The target is a DUF1905 domain-containing protein from Bacillales.

Target sequence: MLIQMKNILEYKNNHFVIEVPKELLPEEVRIRPIKGTINNHKYKGLLTELQENVYITLSPGWMNACNLKIGDLVEVNLKILEIGLPSQKVPVEVLTKLNEKGISIDILSPSEKQQLFSSVAESRTPEIREKRIQAIINACILKHNRNNN

Starting binder sequence: MDDEKWERFVEFIVAVLEEYLDKNHSPESKKRAFSLASVFGHIVQDEEISEEQMRQLDELAEKDPELKEIIERILKFYYKLFENQ

Backbone model:
């Protein structure tokens, strides 16, 4: 989904921001990753809601590097990235072991899944990978047992 | 190259902050989440953590024990993600 607009760079809520009118957004936004350009400068960051308004926040360092300042009318061309697990796949052995015990992988929160399976994906050896997989399975079992007892 | 790692970092930040906002509905919690999102957004934009940004994170951590835990999780993820640059 695209944000294409011009708006004023302003200082609000103790931050340098560009407001995104809700009319440009298809649904209620709390926090979304965004990527693209502002005045043709490469930008990556977060789209964040506060008090019914949605903002792009800008670091002072990035603004200075791009020669942007308060009061500038800036051209925004950003893509809102999809939220969800990126291409990280849950190893089949994790799913198999949990299914044997009647445990859904969704017992892990989205951030827990991202943290744990990112660590598995970056394992340097098969031994480290297996250790991390077993730790995940054990954590799921413990969490399941707490919820049922 | 680094773009993939920054995207993974941003996705983790969003996931953690969304979970915080699901549990914390006060105007003060929403303002703290906005401030935290802004500081981590700046880190993403700058591709480094400055001393000023670290002080801002410390200030937020002092205000809310749940945010302290969240900040520690995000920083641990950051250093692990970029340790083999």
């Amino acid at each position: 989904m695209l944000i294409q607009m011009k708006n004023i760079l302003e200082y609000k809520n103790n931050h340098f921001v560009i407001e995104v009118p809700k009319e440009l957004l298809p649904e209620e936004v709390r926090i979304r990753p965004i990527k693209g350009t502002i005045n043709n400068h490469k930008y990556k960051g977060l789209l964040t809601e506060l008090q019914e308004n949605v903002y792009i926040t800008l670091s002072p360092g990035w603004m200075n590097a791009c020669n942007l300042k308060i009061g500038d009318l800036v051209e925004v061309n950003l893509k809102i990235l999809e939220i969800g697990l990126p291409s990280q796949k849950v190893p089949v052995e994790v799913l198999t072991k949990l299914n044997e015990k009647g445990i859904s992988i969704d017992i892990l929160s989205p951030s827990e899944k991202q943290q744990l399976f990112s660590s598995v994906a970056e394992s340097r050896t098969p031994e480290i990978r297996e250790k991390r997989i077993q730790a995940i399975i054990n954590a799921c079992i413990l969490k399941h047992n707490r919820n049922n007892n | 190259m680094d773009d993939e790692k920054w995207e993974r970092f941003v996705e983790f930040i969003v996931a953690v902050l969304e979970e915080y906002l699901d549990k914390n509905h006060s105007p003060e919690s929403k303002k703290r989440a906005f401030s935290l999102a802004s500081v981590f957004g700046h880190i993403v934009q700058d591709e480094e953590i400055s001393e000023e940004q670290m002080r801002q994170l410390d200030e937020l951590a002092e205000k809310d024990p749940e945010l302290k835990e969240i900040i520690e999780r995000i920083l641990k993820f950051y250093y692990k993600l970029f340790e083999n640059q």

Every structure and effect described here is computed by a structure prediction model, and none comes from a binding measurement.

## Trial 1

The substitutions p.Phe12Leu, p.Ala15Leu and p.Asp22Asn, all in binder helix 1, have a neutral predicted effect against the starting design, which remains the baseline. Leu12 keeps the contact with target Ser111 and adds Gln115, while Leu15 reaches beyond target Pro110 and Ser111 to Ile83 and Gln114. Uncharged Asn22 turns a salt bridge with target Arg30 into a hydrogen bond, so gains and losses may cancel.

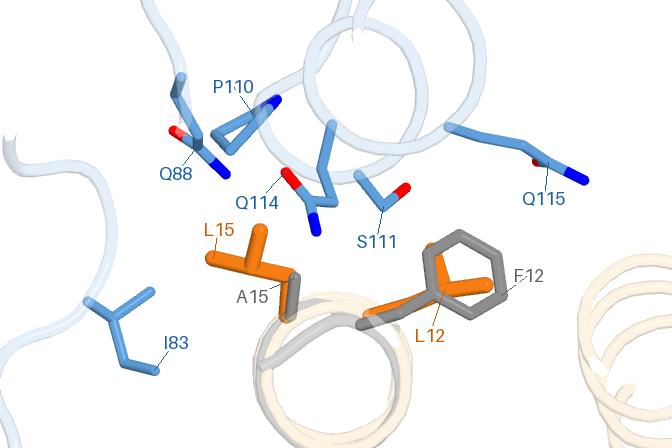
p.Ala15Leu and p.Phe12Leu near target Ile83, Pro110, Ser111, Gln114 and Gln115, with old side chains gray, new ones orange and target residues blue. Throughout, dashed lines are the polar contacts of just the one model drawn; the text counts only contacts that most of the models share.

## Trial 2

For p.Arg73Leu in helix 4, the predicted effect is positive, and this design becomes the baseline. Arg73 forms a hydrogen bond with target Ser111, whereas Leu73 only grazes target Val92 and Thr96. Helix 1 also finds new partners: binder Arg8 meets target Ser104, Glu11 meets Leu95, and Phe12 meets Val92, although binder Val14 loses its packing against target Ile31. Since the leucine itself touches so little, the benefit probably comes from letting the binder settle against the largely nonpolar patch around target Val92 and Leu95.

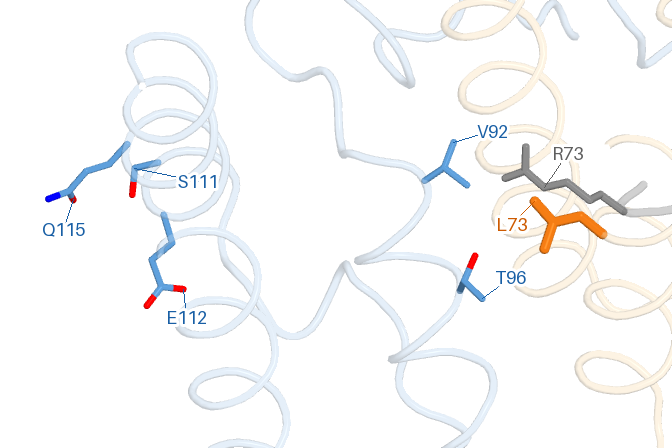
p.Arg73Leu with target Val92, Thr96, Ser111, Glu112 and Gln115.

## Trial 3

Combining p.Asp3Gly and p.Val16Leu in helix 1 with p.Lys31Leu in helix 2 has a negative predicted effect, and the baseline stands. Gly3 gives up the aspartate's salt bridge with target Lys35. Leu16 meets target Val92 just as valine does, and Leu31 sits more closely against target Leu50. Elsewhere, binder Glu11 and Phe12 lose their packing against target Leu95 and Val92. The missing charge or glycine's tendency to loosen a helix could contribute, but no substitution is isolated.

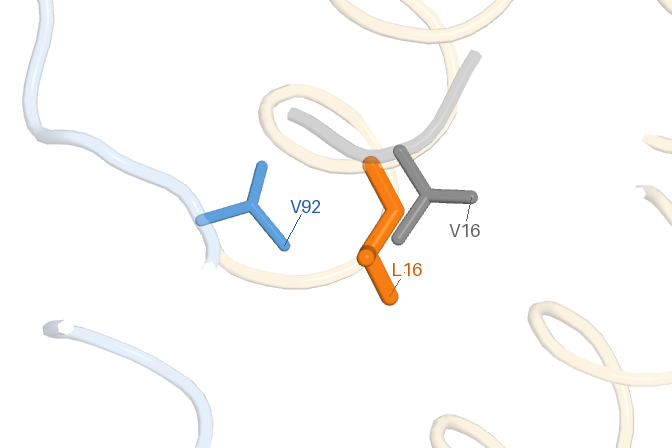
p.Val16Leu beside target Val92.

## Trial 4

With p.Glu18Tyr in helix 1 and p.Ala37Tyr and p.Val44Gln in helix 2, the predicted effect is strongly negative, so none is kept. Tyr18 trades a salt bridge with target Arg30 for wider contact that takes in Ile31 and Pro86. Tyr37 presses against target Ile31, Leu46 and Thr48, where alanine makes little contact, and Gln44 largely loses valine's packing against target Lys44. Binder Leu21 comes away from target Arg30 and Ile31, suggesting that the bulky rings may displace neighboring contacts.

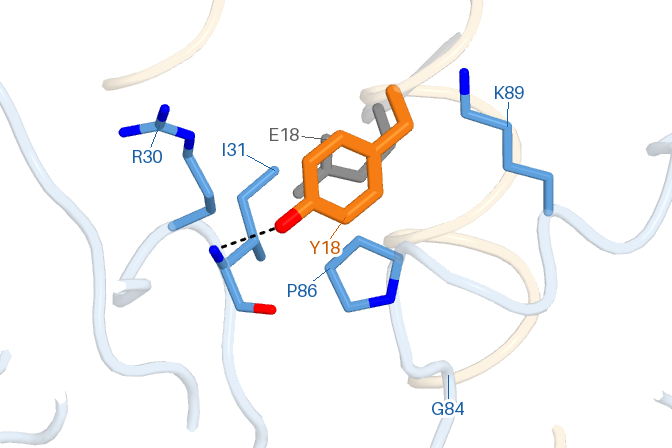
p.Glu18Tyr with target Arg30, Ile31, Gly84, Pro86 and Lys89.

## Trial 5

Together, p.Trp6Phe in helix 1, p.Glu47Gly in the loop after helix 2 and p.Lys80Asn in helix 4 have a neutral predicted effect, leaving the baseline in place. Trp6 only skims target Lys44, while the smaller Phe6 nestles against Lys35, Lys44 and Leu81. Gly47 loses a salt bridge with target Lys44, though binder Asp3 gains one and may compensate. Asn80 keeps little of the lysine's contact with target Asn99 and Glu100.

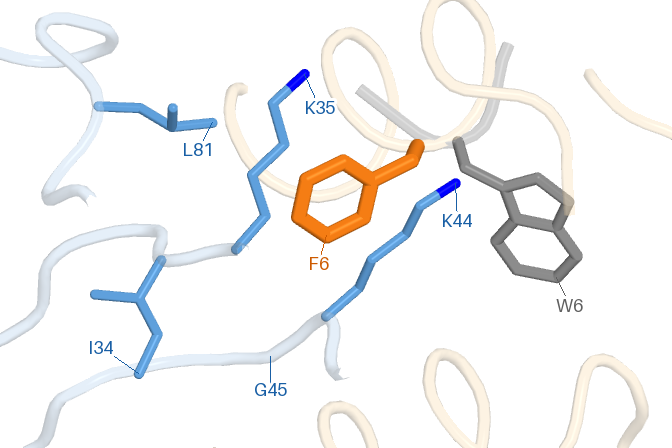
p.Trp6Phe with target Ile34, Lys35, Lys44, Gly45 and Leu81.

## Trial 6

The predicted effect of p.Val16His in helix 1, p.Asp46Ser in helix 2 and p.Phe77Tyr in helix 4 is neutral, and they are not carried forward. His16 stays against target Val92 and adds a hydrogen bond to Thr96. Ser46 loses the aspartate's hydrogen bond to target Ser59. Tyr77 still touches target Asn99, but lacks phenylalanine's backbone hydrogen bond to it and its packing against Leu95. These exchanges appear to balance.

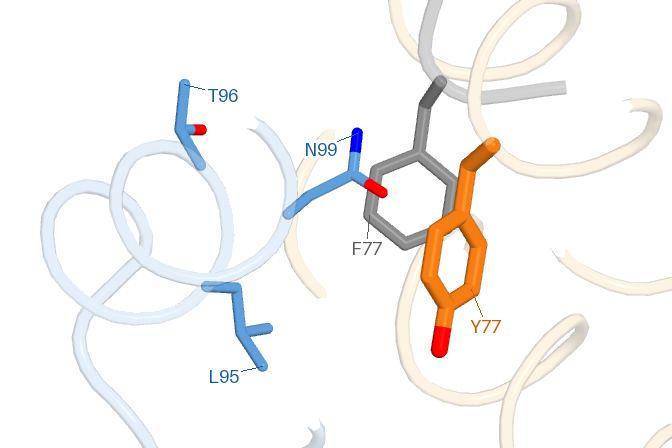
p.Phe77Tyr beside target Leu95, Thr96 and Asn99.

## Trial 7

On its own, p.Lys80Asn in helix 4 has a neutral predicted effect, so the baseline keeps lysine. The long lysine lies along target Asn99 and Glu100, which the shorter asparagine hardly reaches. Binder Gln85 picks up hydrogen bonds to target Asn99, so the lysine's contact seems either minor or easily replaced.

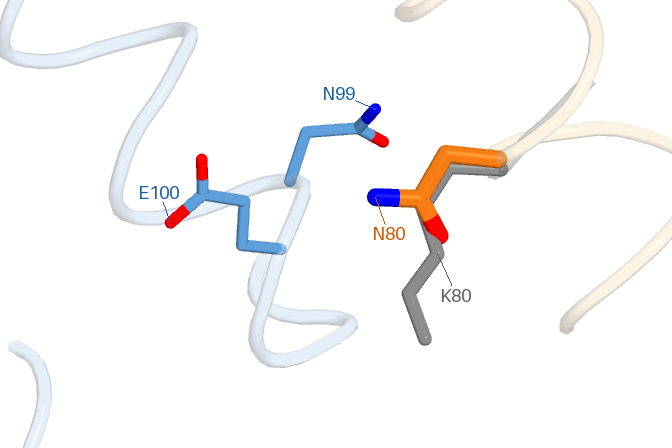
p.Lys80Asn beside target Asn99 and Glu100.

## Trial 8

For p.Glu7Phe in helix 1 with p.Phe34Asn and p.Gln45Val in helix 2, the predicted effect is negative, and the baseline is unchanged. Phe7 exchanges a salt bridge with target Lys35 for contact with Leu81. Phe34 covers a broad patch of target strands made of His15, Thr48, Leu50, Tyr55 and Thr57, whereas the small, polar Asn34 engages only Glu49. Val45 stays against target Tyr43 and Trp62 but lacks glutamine's hydrogen bond to the Ser59 backbone. Any of these losses could contribute.

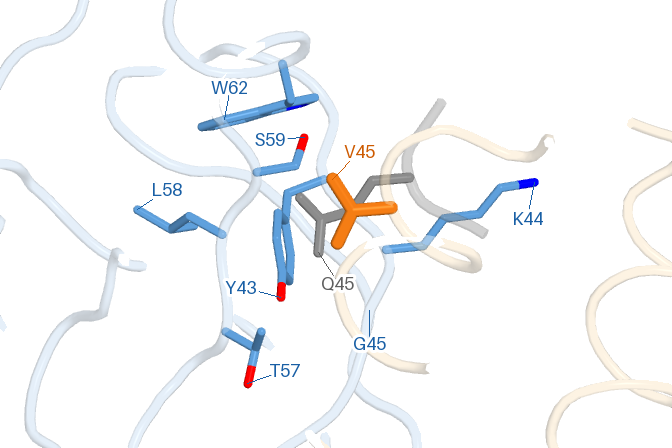
p.Gln45Val with target Tyr43, Thr57, Leu58, Ser59 and Trp62.

## Trial 9

The substitution p.Glu19Gln in helix 1 has a neutral predicted effect and is not adopted. Glu19 rests against target Val92 and accepts a hydrogen bond from its backbone, while Gln19 only brushes that residue. Neither this bond nor the negative charge appears essential.

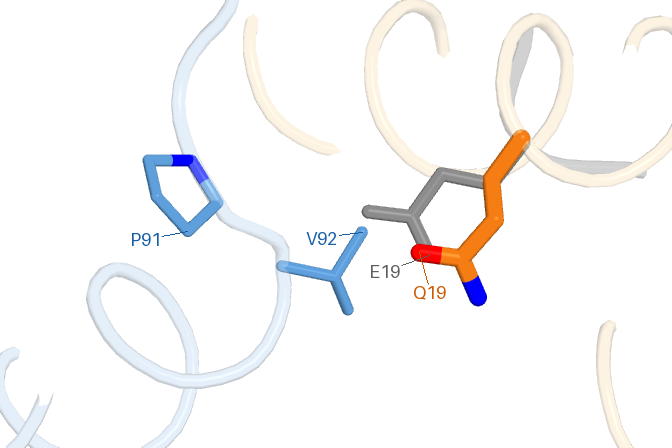
p.Glu19Gln near target Pro91 and Val92.

## Trial 10

With p.Lys31Arg in helix 2, the predicted effect is neutral, and the baseline stays. Both side chains are long and positively charged, and both make only glancing contact with target Leu50, so the swap changes little at the interface.

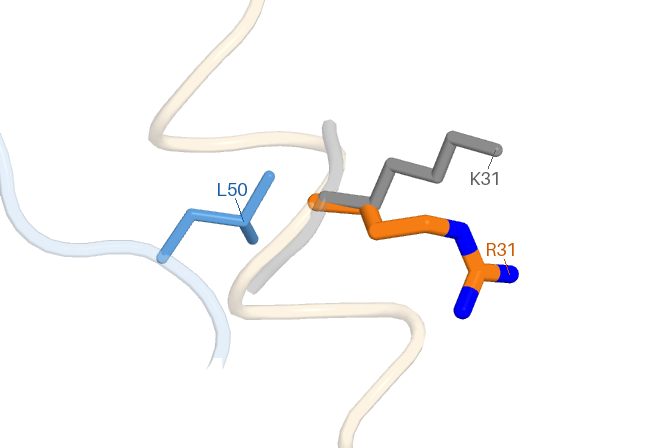
p.Lys31Arg near target Leu50.

## Trial 11

Making p.Leu21Tyr in helix 1 alongside p.Phe34Val and p.Gln45Ser in helix 2 has a negative predicted effect, so all are dropped. Tyr21 keeps target Ile31 but loses Arg30. Val34 retains only target Leu50 from the patch that phenylalanine covers. Ser45 forms a hydrogen bond with the target Lys44 backbone, in place of glutamine's contacts with Tyr43, Ser59 and Trp62. As in trial 8, shorter side chains at binder positions 34 and 45 accompany a setback, but their shares cannot be separated.

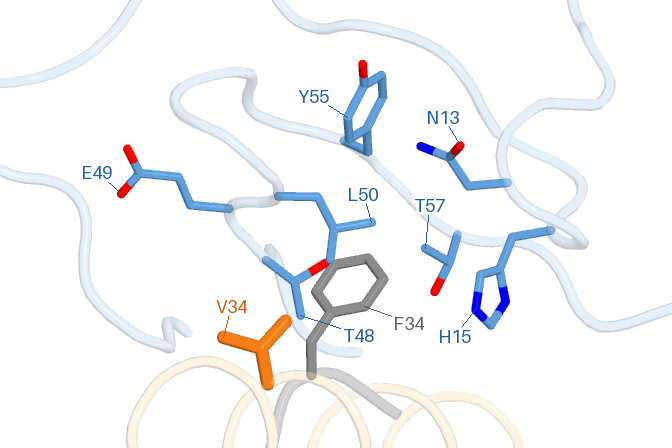
p.Phe34Val with target His15, Thr48, Leu50, Tyr55 and Thr57.

## Trial 12

The predicted effect of p.Asp46Leu, at the end of helix 2, is neutral, and the baseline retains aspartate. A hydrogen bond to target Ser59 gives way to nonpolar contact with Trp62, while binder Ser38 slips off target His15. In line with the serine in trial 6, the aspartate's bond looks dispensable.

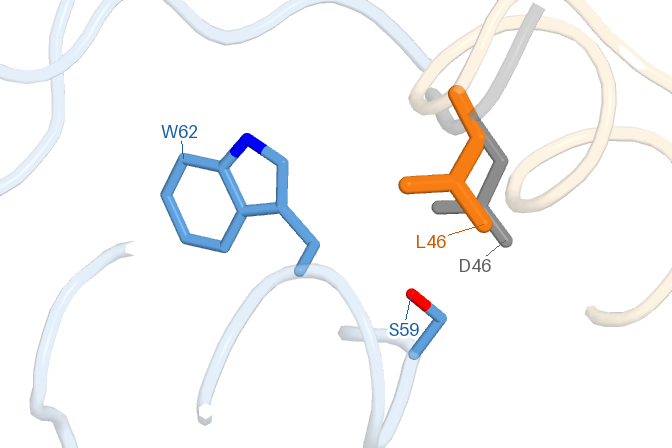
p.Asp46Leu beside target Ser59 and Trp62.

## Trial 13

Introducing p.Ala37Thr in helix 2 has a neutral predicted effect, so alanine stays. Alanine scarcely reaches target Leu46 and Thr48, while threonine fits against both and against Ile31. Binder Val14 also moves closer to target Pro33. There seems to be room for a slightly larger residue, but the contacts do not explain why filling it brings no gain.

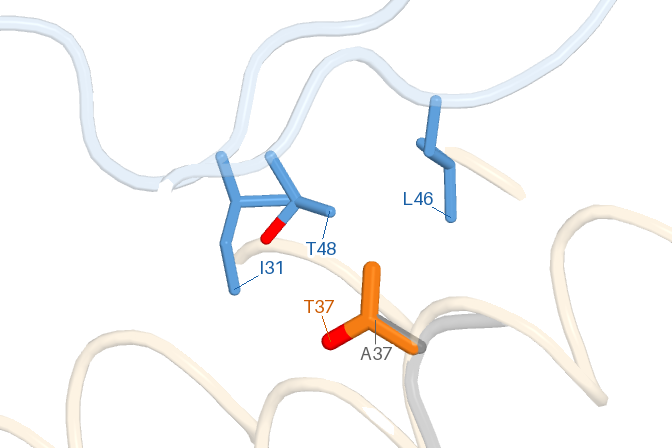
p.Ala37Thr with target Ile31, Leu46 and Thr48.

## Trial 14

When p.Leu21Glu in helix 1, p.Gln45Trp in helix 2 and p.Leu81Thr in helix 4 are combined, the predicted effect is negative, and the baseline holds. Glu21 replaces packing against target Arg30 and Ile31 with a salt bridge to Arg30, and Thr81 gains a hydrogen bond to target Asn99. Trp45 has no stable contact with the target, forfeiting glutamine's hold on Tyr43, Ser59 and Trp62. Nearby, binder Glu47 lets go of target Lys44. The large ring may not fit the glutamine's site, though the other substitutions could also matter.

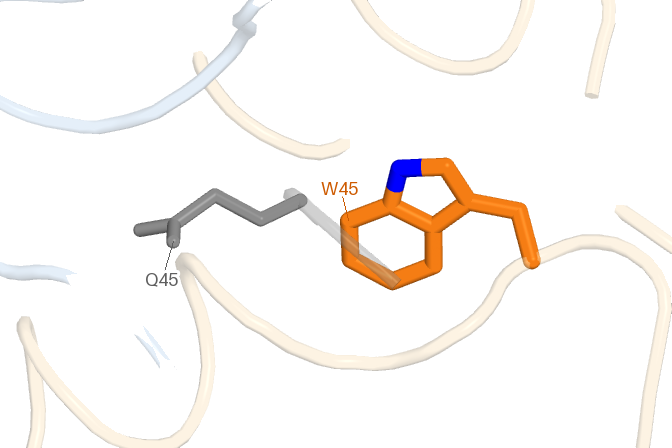
p.Gln45Trp, with the old binder laid onto the new pose and no target residue close enough to be drawn.

## Trial 15

The substitutions p.Phe12Ala and p.Glu19Ser in helix 1 and p.Ser38Val in helix 2 give a neutral predicted effect and are not retained. Ala12 loses phenylalanine's packing against target Val92, Leu95 and Thr96, keeping just a faint touch on Leu95. Ser19 loses the hydrogen bond to the target Val92 backbone, and Val38 meets target His15 and Thr57 as serine does. New contacts from binder Trp6 to target Lys35 and Leu81, and from binder Val14 to target Pro33, may offset the losses.

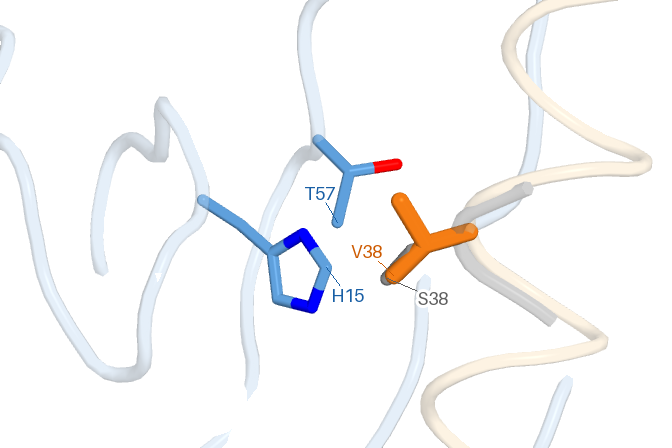
p.Ser38Val beside target His15 and Thr57.

## Trial 16

For p.Trp6Phe and p.Val14Ile in helix 1 with p.Val44Ile in helix 2, the predicted effect is positive, making this the new baseline. Phe6 lies against target Lys44 and Gly45, more closely than tryptophan. Val14 only skirts target Ile31, Pro33 and Leu46, while the longer Ile14 fits against all of them and Arg32. Ile44 keeps valine's contact with target Lys44, which also gains a salt bridge from binder Asp3. Better filling of the nonpolar surface is a plausible cause, but no substitution can take sole credit, and Phe6 also appears in the neutral trial 5.

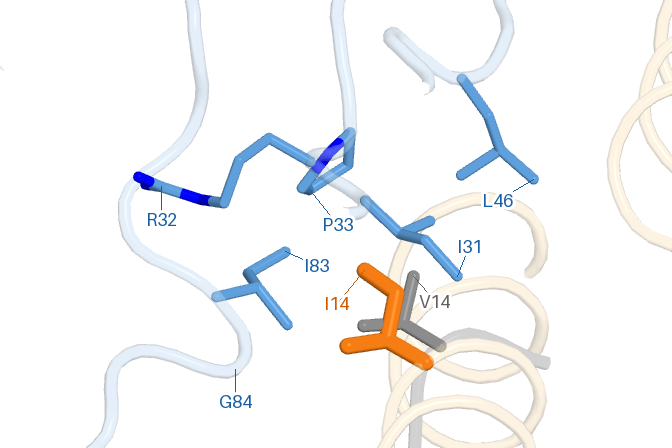
p.Val14Ile with target Ile31, Arg32, Pro33, Leu46 and Ile83.

## Trial 17

With p.Ala37Gly in helix 2, the predicted effect is neutral, and the baseline keeps alanine. Removing the methyl group ends a faint contact with target Thr48 and leaves one with Leu46. Together with the threonine result, this suggests that small residues are interchangeable here.

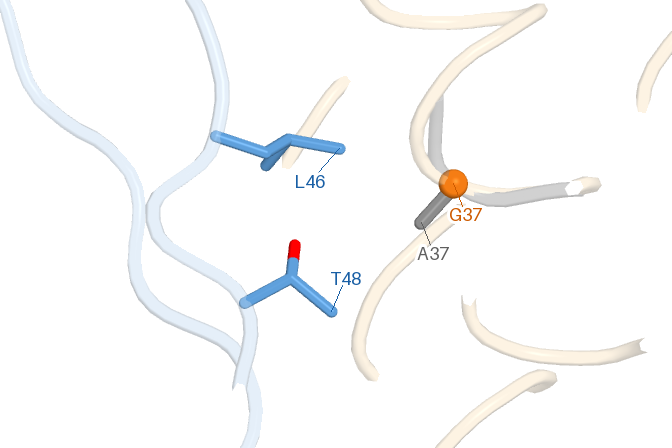
p.Ala37Gly near target Leu46 and Thr48.

## Overall best design

The best design comes from trial 16 and carries p.Trp6Phe, p.Val14Ile, p.Val44Ile and p.Arg73Leu. Its predicted standing is far above that of the starting design, and its interface is modelled with confidence.

Final binder sequence: MDDEKFERFVEFIIAVLEEYLDKNHSPESKKRAFSLASVFGHIIQDEEISEEQMRQLDELAEKDPELKEIIELILKFYYKLFENQ

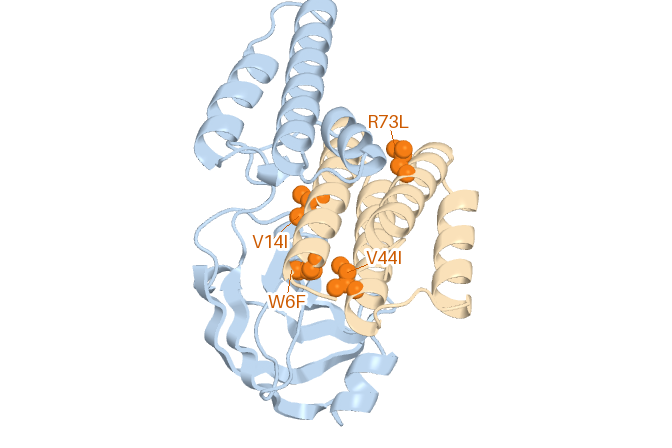
The whole final complex, with the target pale blue, the binder pale orange and side chains that differ from the start as orange spheres.

## What this target wants

On binder helix 1, the predictions favor moderately sized nonpolar side chains facing the target's strands: Phe6 against target Lys44 and Gly45, and Val10 and Ile14 against Pro33 and Leu46. Acidic residues flank this patch, with binder Asp3 and Glu7 pairing with target Lys35, and binder Glu18 and Asp22 with target Arg30.

On helix 2, they favor keeping aromatic Phe34 over target His15, Thr48, Leu50, Tyr55 and Thr57, and Gln45, whose length and amide group let it lie against target Tyr43 and Trp62 while bonding to the nearby backbone. Every design that replaces either fares worse, as do those replacing binder Leu21, though always alongside other substitutions.

On helix 4, leucine is favored over arginine at position 73, the only improvement traced to a single substitution. With it, binder Phe12 and Phe77 rest on the target surface around Leu95. Binder positions 19, 46 and 80 tolerate change, as does 31 for arginine and 37 for small residues.

The predictions argue against shrinking binder Phe34, giving Gln45 a shorter or much bulkier replacement, and combining tyrosines at binder positions 18 and 37 with glutamine at 44. Extra contact alone is no guarantee of a predicted gain.